Target, a cytochrome b5 heme-binding domain-containing protein from core chlorophytes: MSLELTLDQLKAFDGSKPEGTIYISVKGVIYDVTSGSDFYGPGSGYHIFAGKEASRALALMSLKQEDCTGNLEGLTEAQLETLASWEAKFALKYQVVGRLLQVDAEGRAVWDYSSAAC

Starting antibody Fv: VH: EVQLLESGGGLVQPGGSLRLSCAASGFTFSYTHMSWVRQAPGKGLEWVSSIRIYRGRTYYADSVKGRFTISRDNSKNTLYLQMNSLRAEDTAVYYCARDEYVDDDGTDDYDVWGQGTTVTVSS VL: QAVLTQPASLSASPGASASLTCTLRSGVIDFEDIFYWYQQKPGSPPQYLLRYMPFDPKQQGSGVPSRFSGSKDASANAGILLISGLQSEDEADYYCMILLNRKRVFGGGTKLTVL

The predicted pose of the binder on its target:
Amino acid sequence: MSLELTLDQLKAFDGSKPEGTIYISVKGVIYDVTSGSDFYGPGSGYHIFAGKEASRALALMSLKQEDCTGNLEGLTEAQLETLASWEAKFALKYQVVGRLLQVDAEGRAVWDYSSAAC
Amino acid sequence: EVQLLESGGGLVQPGGSLRLSCAASGFTFSYTHMSWVRQAPGKGLEWVSSIRIYRGRTYYADSVKGRFTISRDNSKNTLYLQMNSLRAEDTAVYYCARDEYVDDDGTDDYDVWGQGTTVTVSS
Amino acid sequence: QAVLTQPASLSASPGASASLTCTLRSGVIDFEDIFYWYQQKPGSPPQYLLRYMPFDPKQQGSGVPSRFSGSKDASANAGILLISGLQSEDEADYYCMILLNRKRVFGGGTKLTVL
Repeated sequence: MSLELTLDQLKAFDGSKPEGTIYISVKGVIYDVTSGSDFYGPGSGYHIFAGKEASRALALMSLKQEDCTGNLEGLTEAQLETLASWEAKFALKYQVVGRLLQVDAEGRAVWDYSSAAC
Repeated sequence: EVQLLESGGGLVQPGGSLRLSCAASGFTFSYTHMSWVRQAPGKGLEWVSSIRIYRGRTYYADSVKGRFTISRDNSKNTLYLQMNSLRAEDTAVYYCARDEYVDDDGTDDYDVWGQGTTVTVSS
Repeated sequence: QAVLTQPASLSASPGASASLTCTLRSGVIDFEDIFYWYQQKPGSPPQYLLRYMPFDPKQQGSGVPSRFSGSKDASANAGILLISGLQSEDEADYYCMILLNRKRVFGGGTKLTVL
């Protein structure tokens, strides 16, 4: 049970389909947050993250769509600690279902999560 | 201007039925979660029922489950509450409310409440 | 016992601050929980005041003064509405609400008196 989804494929899991499945990617790890639909479902307070890579938004504590990316450049140590705290909470509460496949035309990773960790 | 207008309240005997309506205007009704909230005389707010856009789900307070049915008609911009097997403790002002809505850019639309319609259950 | 507990009444002087609490009686406040606050004046329907969540705070209703703010107190398992610089028009009933297991749960309300 390990999915690999592109960003475009991930967008389909925003709770809008009849089955209502909601996925969120954090540092390229895809969590099934369907049980949290009160928060992440259509019309709910954190819905902006549904079907998206949310790492930068979580680090910044932002609800702006432009911050829903895996780009961690320019984040402060405190912002990276905030992201780590959210990552730990997602891992504790929600099931991992796969990984984000995010590559450019040359097959290289679009975002480098490893530099933020070290 | 966003408006919600409730109607259909009145005096009814225990065991009777009423159907409340809530006419909505000034926003895109089909994109919003909607709720009924009631307030008994001199008492606080009590959530009654919600209808969500997420999977078309409906939810009810335990005190009304099995007796009340929430529904909506998006073509008429109208929310309904069918109330059956009414009891004296259902006596209240019934408010229609549009739940808070956050769009894809994180822009908030805040809750809006109607003026209420009064239901009195008395023999 | 109510799931959300609010003090029934609170009095404060004009110009002072009032701190209105909304305590979750069963369970623990989760990291995702949002506290919603409503104001109700006599003879009127409730009005949305604000919500508290730890994210970017465009959270106040239209026309709500900045002296109204929300927070959480994890040690008290509670949401908090702070009203600073109290004015006589702030005299009202105040309700909190949270989403819990698909349901909307209201507190019992606090009557704020400005003396």

The site includes an aromatic-rich surface (Phe39, Tyr40, Tyr46, Phe49, Trp86), the charged Asp38 and Lys93, and loops around Gly20, Pro42 and Met61. Antibody residues are marked VH or VL, unmarked residues belong to the target, and numbering is sequential along each chain. All structures and outcomes here are computed, and none has been checked by experiment.

## Variant 1: VL 55

Swapping VL phenylalanine 55 to alanine gives a predicted loss. In CDR-L2, the ring lies against Tyr46, Phe49, Leu58, Met61, Ser62, Leu63 and Trp86, whereas alanine reaches only Met61. That probably leaves a largely hydrophobic pocket underfilled. The starting design remains the current lead.

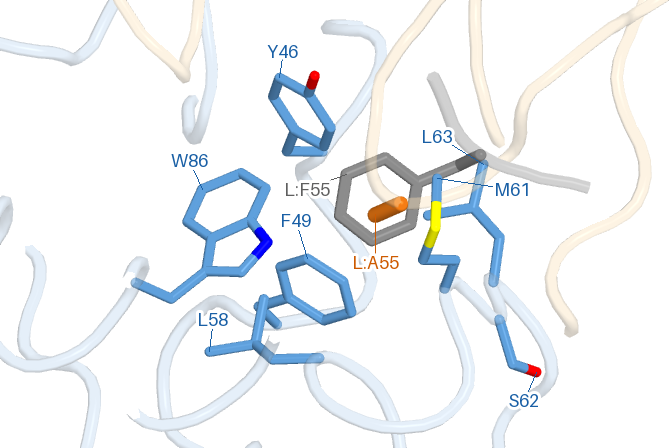
VL phenylalanine 55 to alanine near Tyr46, Phe49, Met61 and Trp86, with the old side chain gray, the new one orange and target residues blue. These views use one predicted model apiece and draw its polar contacts as dashes; the text follows the consensus of the predictions, so the two can differ.

## Variant 2: VL 30 and 33

VL aspartate 30 to glutamate and VL aspartate 33 to glutamate together bring a predicted gain. VL Glu30 keeps the salt bridge to Lys93 and adds contact with Phe39. VL Glu33 also rests against Phe39, which the aspartate only grazes. An extra methylene seems to give these CDR-L1 acids useful reach without changing their charge, though neither swap is tested alone. Both carry forward.

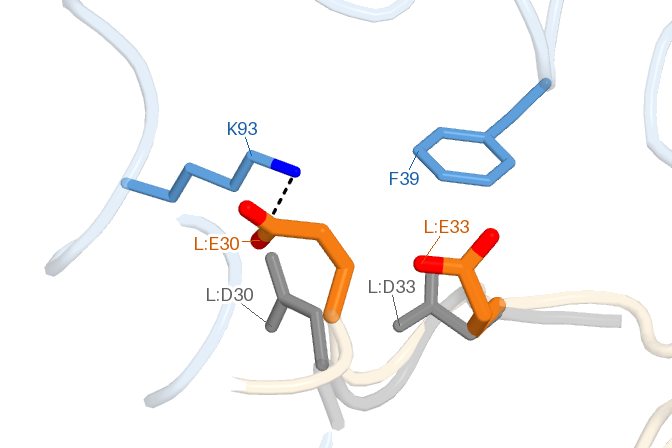
VL aspartates 30 and 33 to glutamate, with Phe39 and Lys93.

## Variant 3: VL 53 and 99

Pairing VL methionine 53 to valine with VL leucine 99 to histidine produces a large predicted loss. The flexible methionine spans Gly45, Tyr46 and Leu63, while the shorter, branched valine retains only Tyr46. In CDR-L3, VL His99 touches Asp38 as the leucine does. Reduced coverage at VL 53 is a plausible cause, but the histidine may contribute. Neither swap is kept.

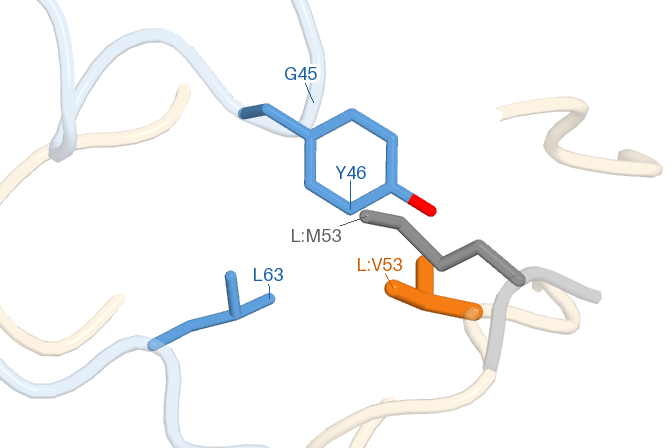
VL methionine 53 to valine beside Gly45, Tyr46 and Leu63.

## Variant 4: VL 55

Changing VL phenylalanine 55 to isoleucine yields a predicted gain and joins the current lead. Isoleucine gives up Leu58 but holds the rest of the pocket, and nearby VL Ile34 and VL Asp56 pick up Phe39 and Leu63, respectively. Read alongside the alanine result, this suggests that the pocket needs hydrophobic bulk but can do without an aromatic ring.

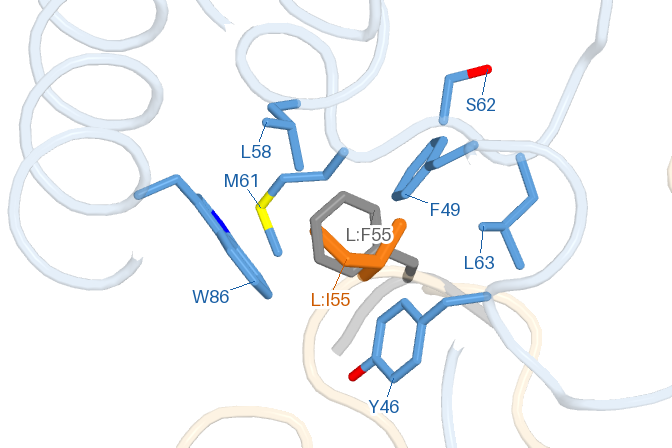
VL phenylalanine 55 to isoleucine among Tyr46, Phe49, Leu58, Leu63 and Trp86.

## Variant 5: VH 33 and VL 29

With VH histidine 33 to serine and VL isoleucine 29 to leucine, the predicted loss is large. The CDR-H1 histidine hydrogen-bonds to the Pro42 backbone, and serine, probably too short, makes no lasting contact. Neither residue at VL 29 engages the target consistently, although an effect on loop shape is possible. Both swaps are dropped.

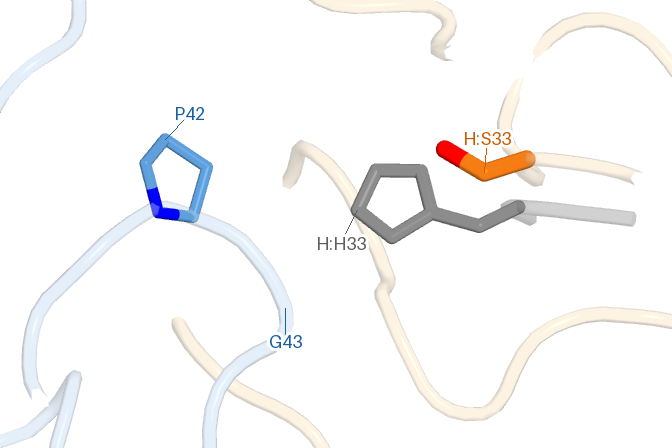
VH histidine 33 to serine next to Pro42 and Gly43.

## Variant 6: VH 33 and VL 102

VH histidine 33 to asparagine plus VL arginine 102 to serine comes out as a predicted gain. Asparagine keeps the hydrogen bond to the Pro42 backbone and adds another to that of Gly43, a job well suited to an amide. In CDR-L3, serine trades the arginine's hydrogen bond to Ser37 for one to Asp38, while its backbone stays bonded to Asp38. Either change could explain the result, and both enter the current lead.

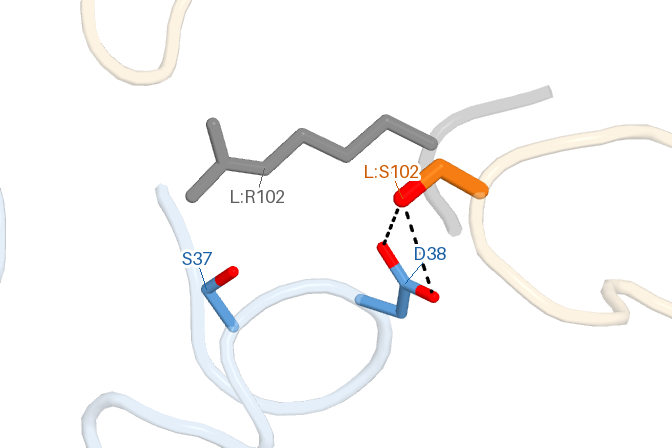
VL arginine 102 to serine, with Ser37 and Asp38.

## Variant 7: VH 102

VH valine 102 to aspartate leaves the prediction about level. This CDR-H3 valine merely brushes Gly45, and aspartate finds no stable partner, so little seems to be at stake. The current lead stands.

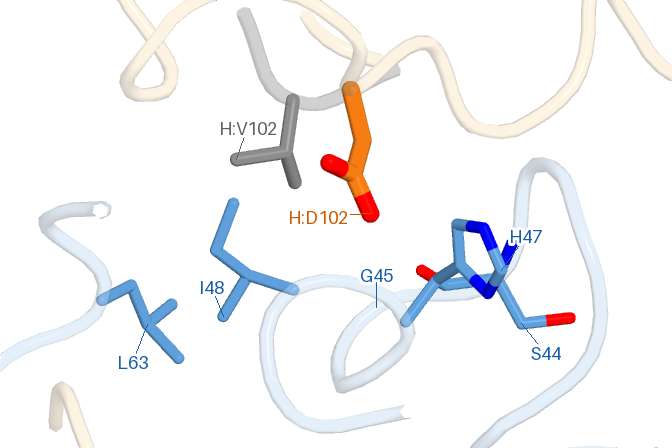
VH valine 102 to aspartate near Ser44, Gly45 and His47.

## Variant 8: VH 55 and 110

Combining VH arginine 55 to tyrosine with VH tyrosine 110 to serine leads to a predicted loss, and neither is retained. The contacts do not explain it. Arginine hydrogen-bonds to the Pro18 backbone and touches Glu19 and Gly20, while the new tyrosine bonds to the backbone of each. VH 110 has no persistent target contact either way. Losing its ring might disturb the antibody's own packing, but the two effects cannot be separated.

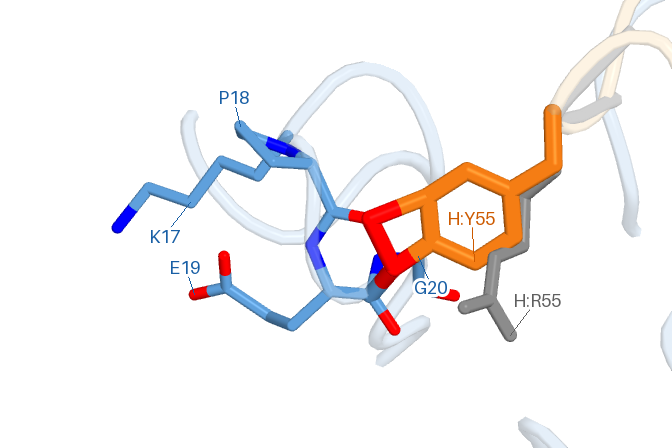
VH arginine 55 to tyrosine alongside Lys17, Pro18, Glu19 and Gly20.

## Variant 9: VH 104 and 105

VH aspartate 104 to serine with VH aspartate 105 to serine makes no appreciable difference. VH 104 goes from skimming Gln65 to bonding with Lys52 through its own backbone, and VH 105 gains faint contact with Ile48 and Gln65. These CDR-H3 charges appear dispensable, but the current lead keeps them.

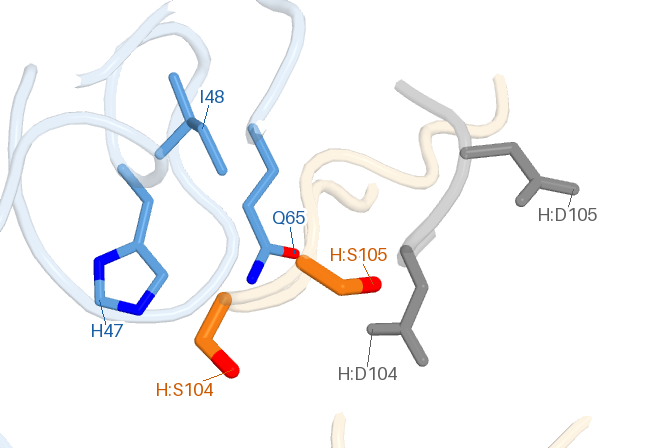
VH aspartates 104 and 105 to serine near His47, Ile48 and Gln65, with the old binder overlaid on the new pose.

## Variant 10: VH 104

After swapping VH aspartate 104 to glycine, the prediction is essentially unchanged. A backbone-to-backbone hydrogen bond replaces the light touch on Gln65, with any benefit perhaps offset by a floppier loop. The swap is not adopted.

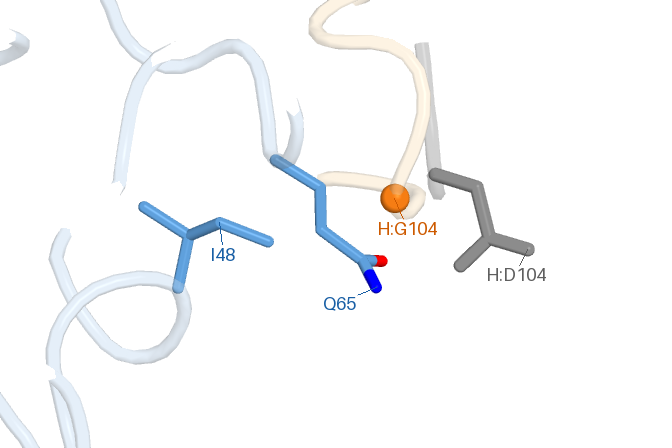
VH aspartate 104 to glycine, with Ile48 and Gln65.

## Variant 11: VH 102 and 104

VH valine 102 to aspartate and VH aspartate 104 to serine are roughly neutral as a pair. Their marginal contacts with Gly45 and Gln65 disappear, which suggests those contribute little. The current lead stays as it is.

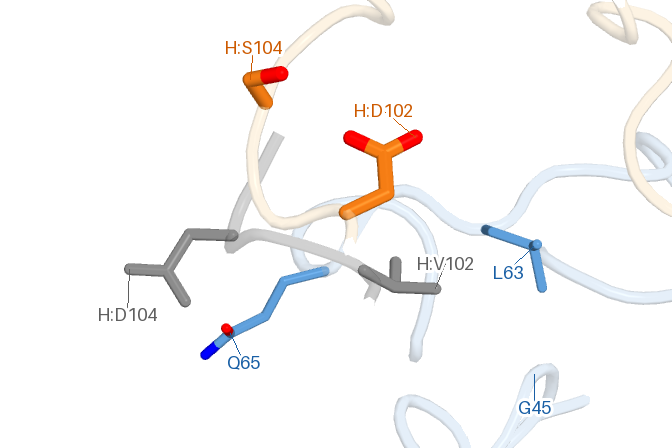
VH valine 102 to aspartate and VH aspartate 104 to serine near Gly45, Leu63 and Gln65.

## Variant 12: VH 54

VH tyrosine 54 to arginine registers a predicted loss. The CDR-H2 tyrosine nestles against Gly15, Gly20, Ile22, Ser37 and Pro42 and hydrogen-bonds to the Gly20 backbone. Arginine meets only Ser16 and Pro42, and neighboring VH Arg55 loses its Pro18 hydrogen bond and its contacts with Glu19 and Gly20. A flat ring probably fits this glycine-lined surface better than a flexible, charged chain. The tyrosine stays.

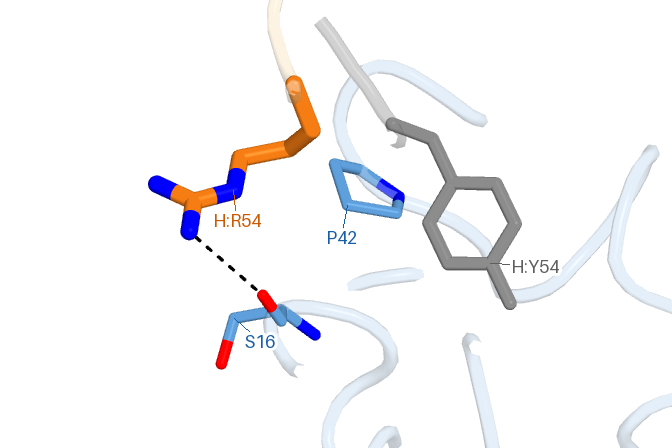
VH tyrosine 54 to arginine near Ser16 and Pro42, with the old binder overlaid on the new pose.

## Variant 13: VH 105 and VL 56

Taking VH aspartate 105 to serine and VL aspartate 56 to glycine hardly moves the prediction. The serine edges up to Leu63 and Lys64, the glycine has looser contact with Leu63 than the aspartate, and VL Ile55 slips away from Ser62 and Leu63. This side of the pocket seems to tolerate some rearrangement. Neither swap carries forward.

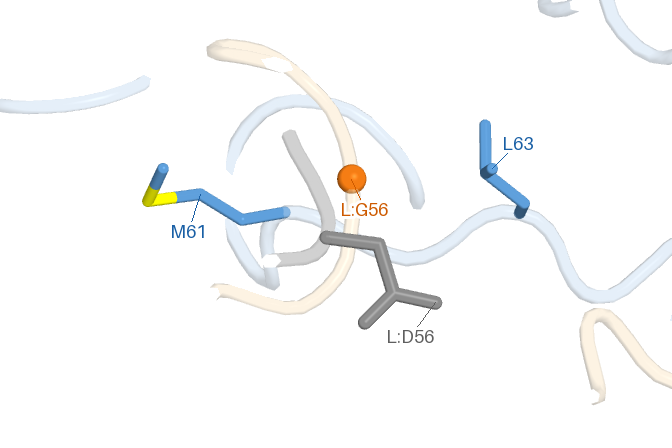
VL aspartate 56 to glycine beside Met61 and Leu63.

## Variant 14: VH 104

On its own, VH aspartate 104 to serine shows neither a clear predicted gain nor a loss, and is left out. Serine sits more closely against Gln65 and forms a backbone-to-backbone hydrogen bond with it. As with glycine, that bond brings no evident advantage.

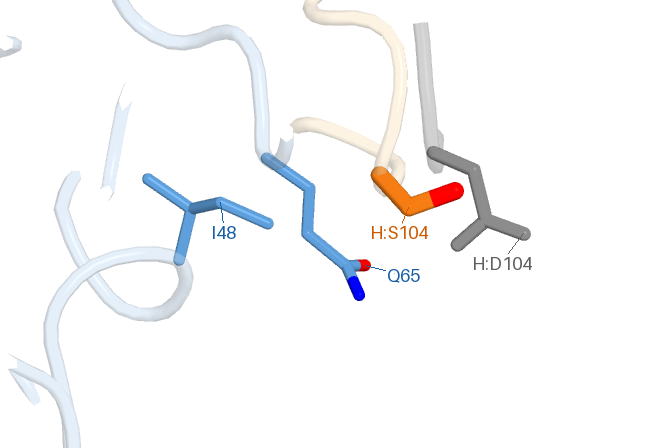
VH aspartate 104 to serine, with Ile48 and Gln65.

## What the predictions favor

The best design overall is variant 6: VH: EVQLLESGGGLVQPGGSLRLSCAASGFTFSYTNMSWVRQAPGKGLEWVSSIRIYRGRTYYADSVKGRFTISRDNSKNTLYLQMNSLRAEDTAVYYCARDEYVDDDGTDDYDVWGQGTTVTVSS VL: QAVLTQPASLSASPGASASLTCTLRSGVIEFEEIFYWYQQKPGSPPQYLLRYMPIDPKQQGSGVPSRFSGSKDASANAGILLISGLQSEDEADYYCMILLNSKRVFGGGTKLTVL

It carries VH Asn33 and VL Glu30, Glu33, Ile55 and Ser102. Together they give a large predicted gain over the start, with a confidently modelled interface.

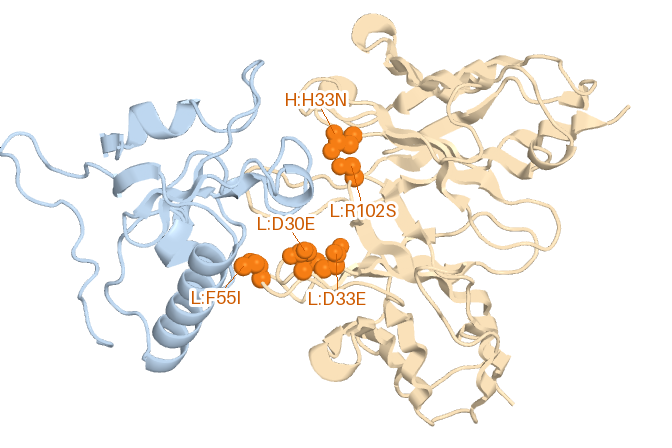
The final complex, with the target pale blue, the binder pale orange and side chains that differ from the start as orange spheres.

On the VL side, the predictions favor a substantial hydrophobic residue at VL 55, with isoleucine ahead of phenylalanine, and probably a long one at VL 53. Glutamates at VL 30 and 33 are favored as a pair against Phe39, with VL 30 also bridging to Lys93. VL Phe31 lies against Trp86 and Phe90, and VL Glu32 bonds to Tyr40, Tyr94 and Lys93, though neither position is varied.

Elsewhere, they favor tyrosine at VH 54 and the combination of VH Asn33 and VL Ser102, compact polar residues that hydrogen-bond to the Pro42–Gly43 backbone and Asp38, respectively.

They argue against alanine at VL 55 and arginine at VH 54, and against the pairs VL Val53 with VL His99, VH Ser33 with VL Leu29, and VH Tyr55 with VH Ser110. The swaps tried at VH 102, 104 and 105 change little, even when they add a hydrogen bond.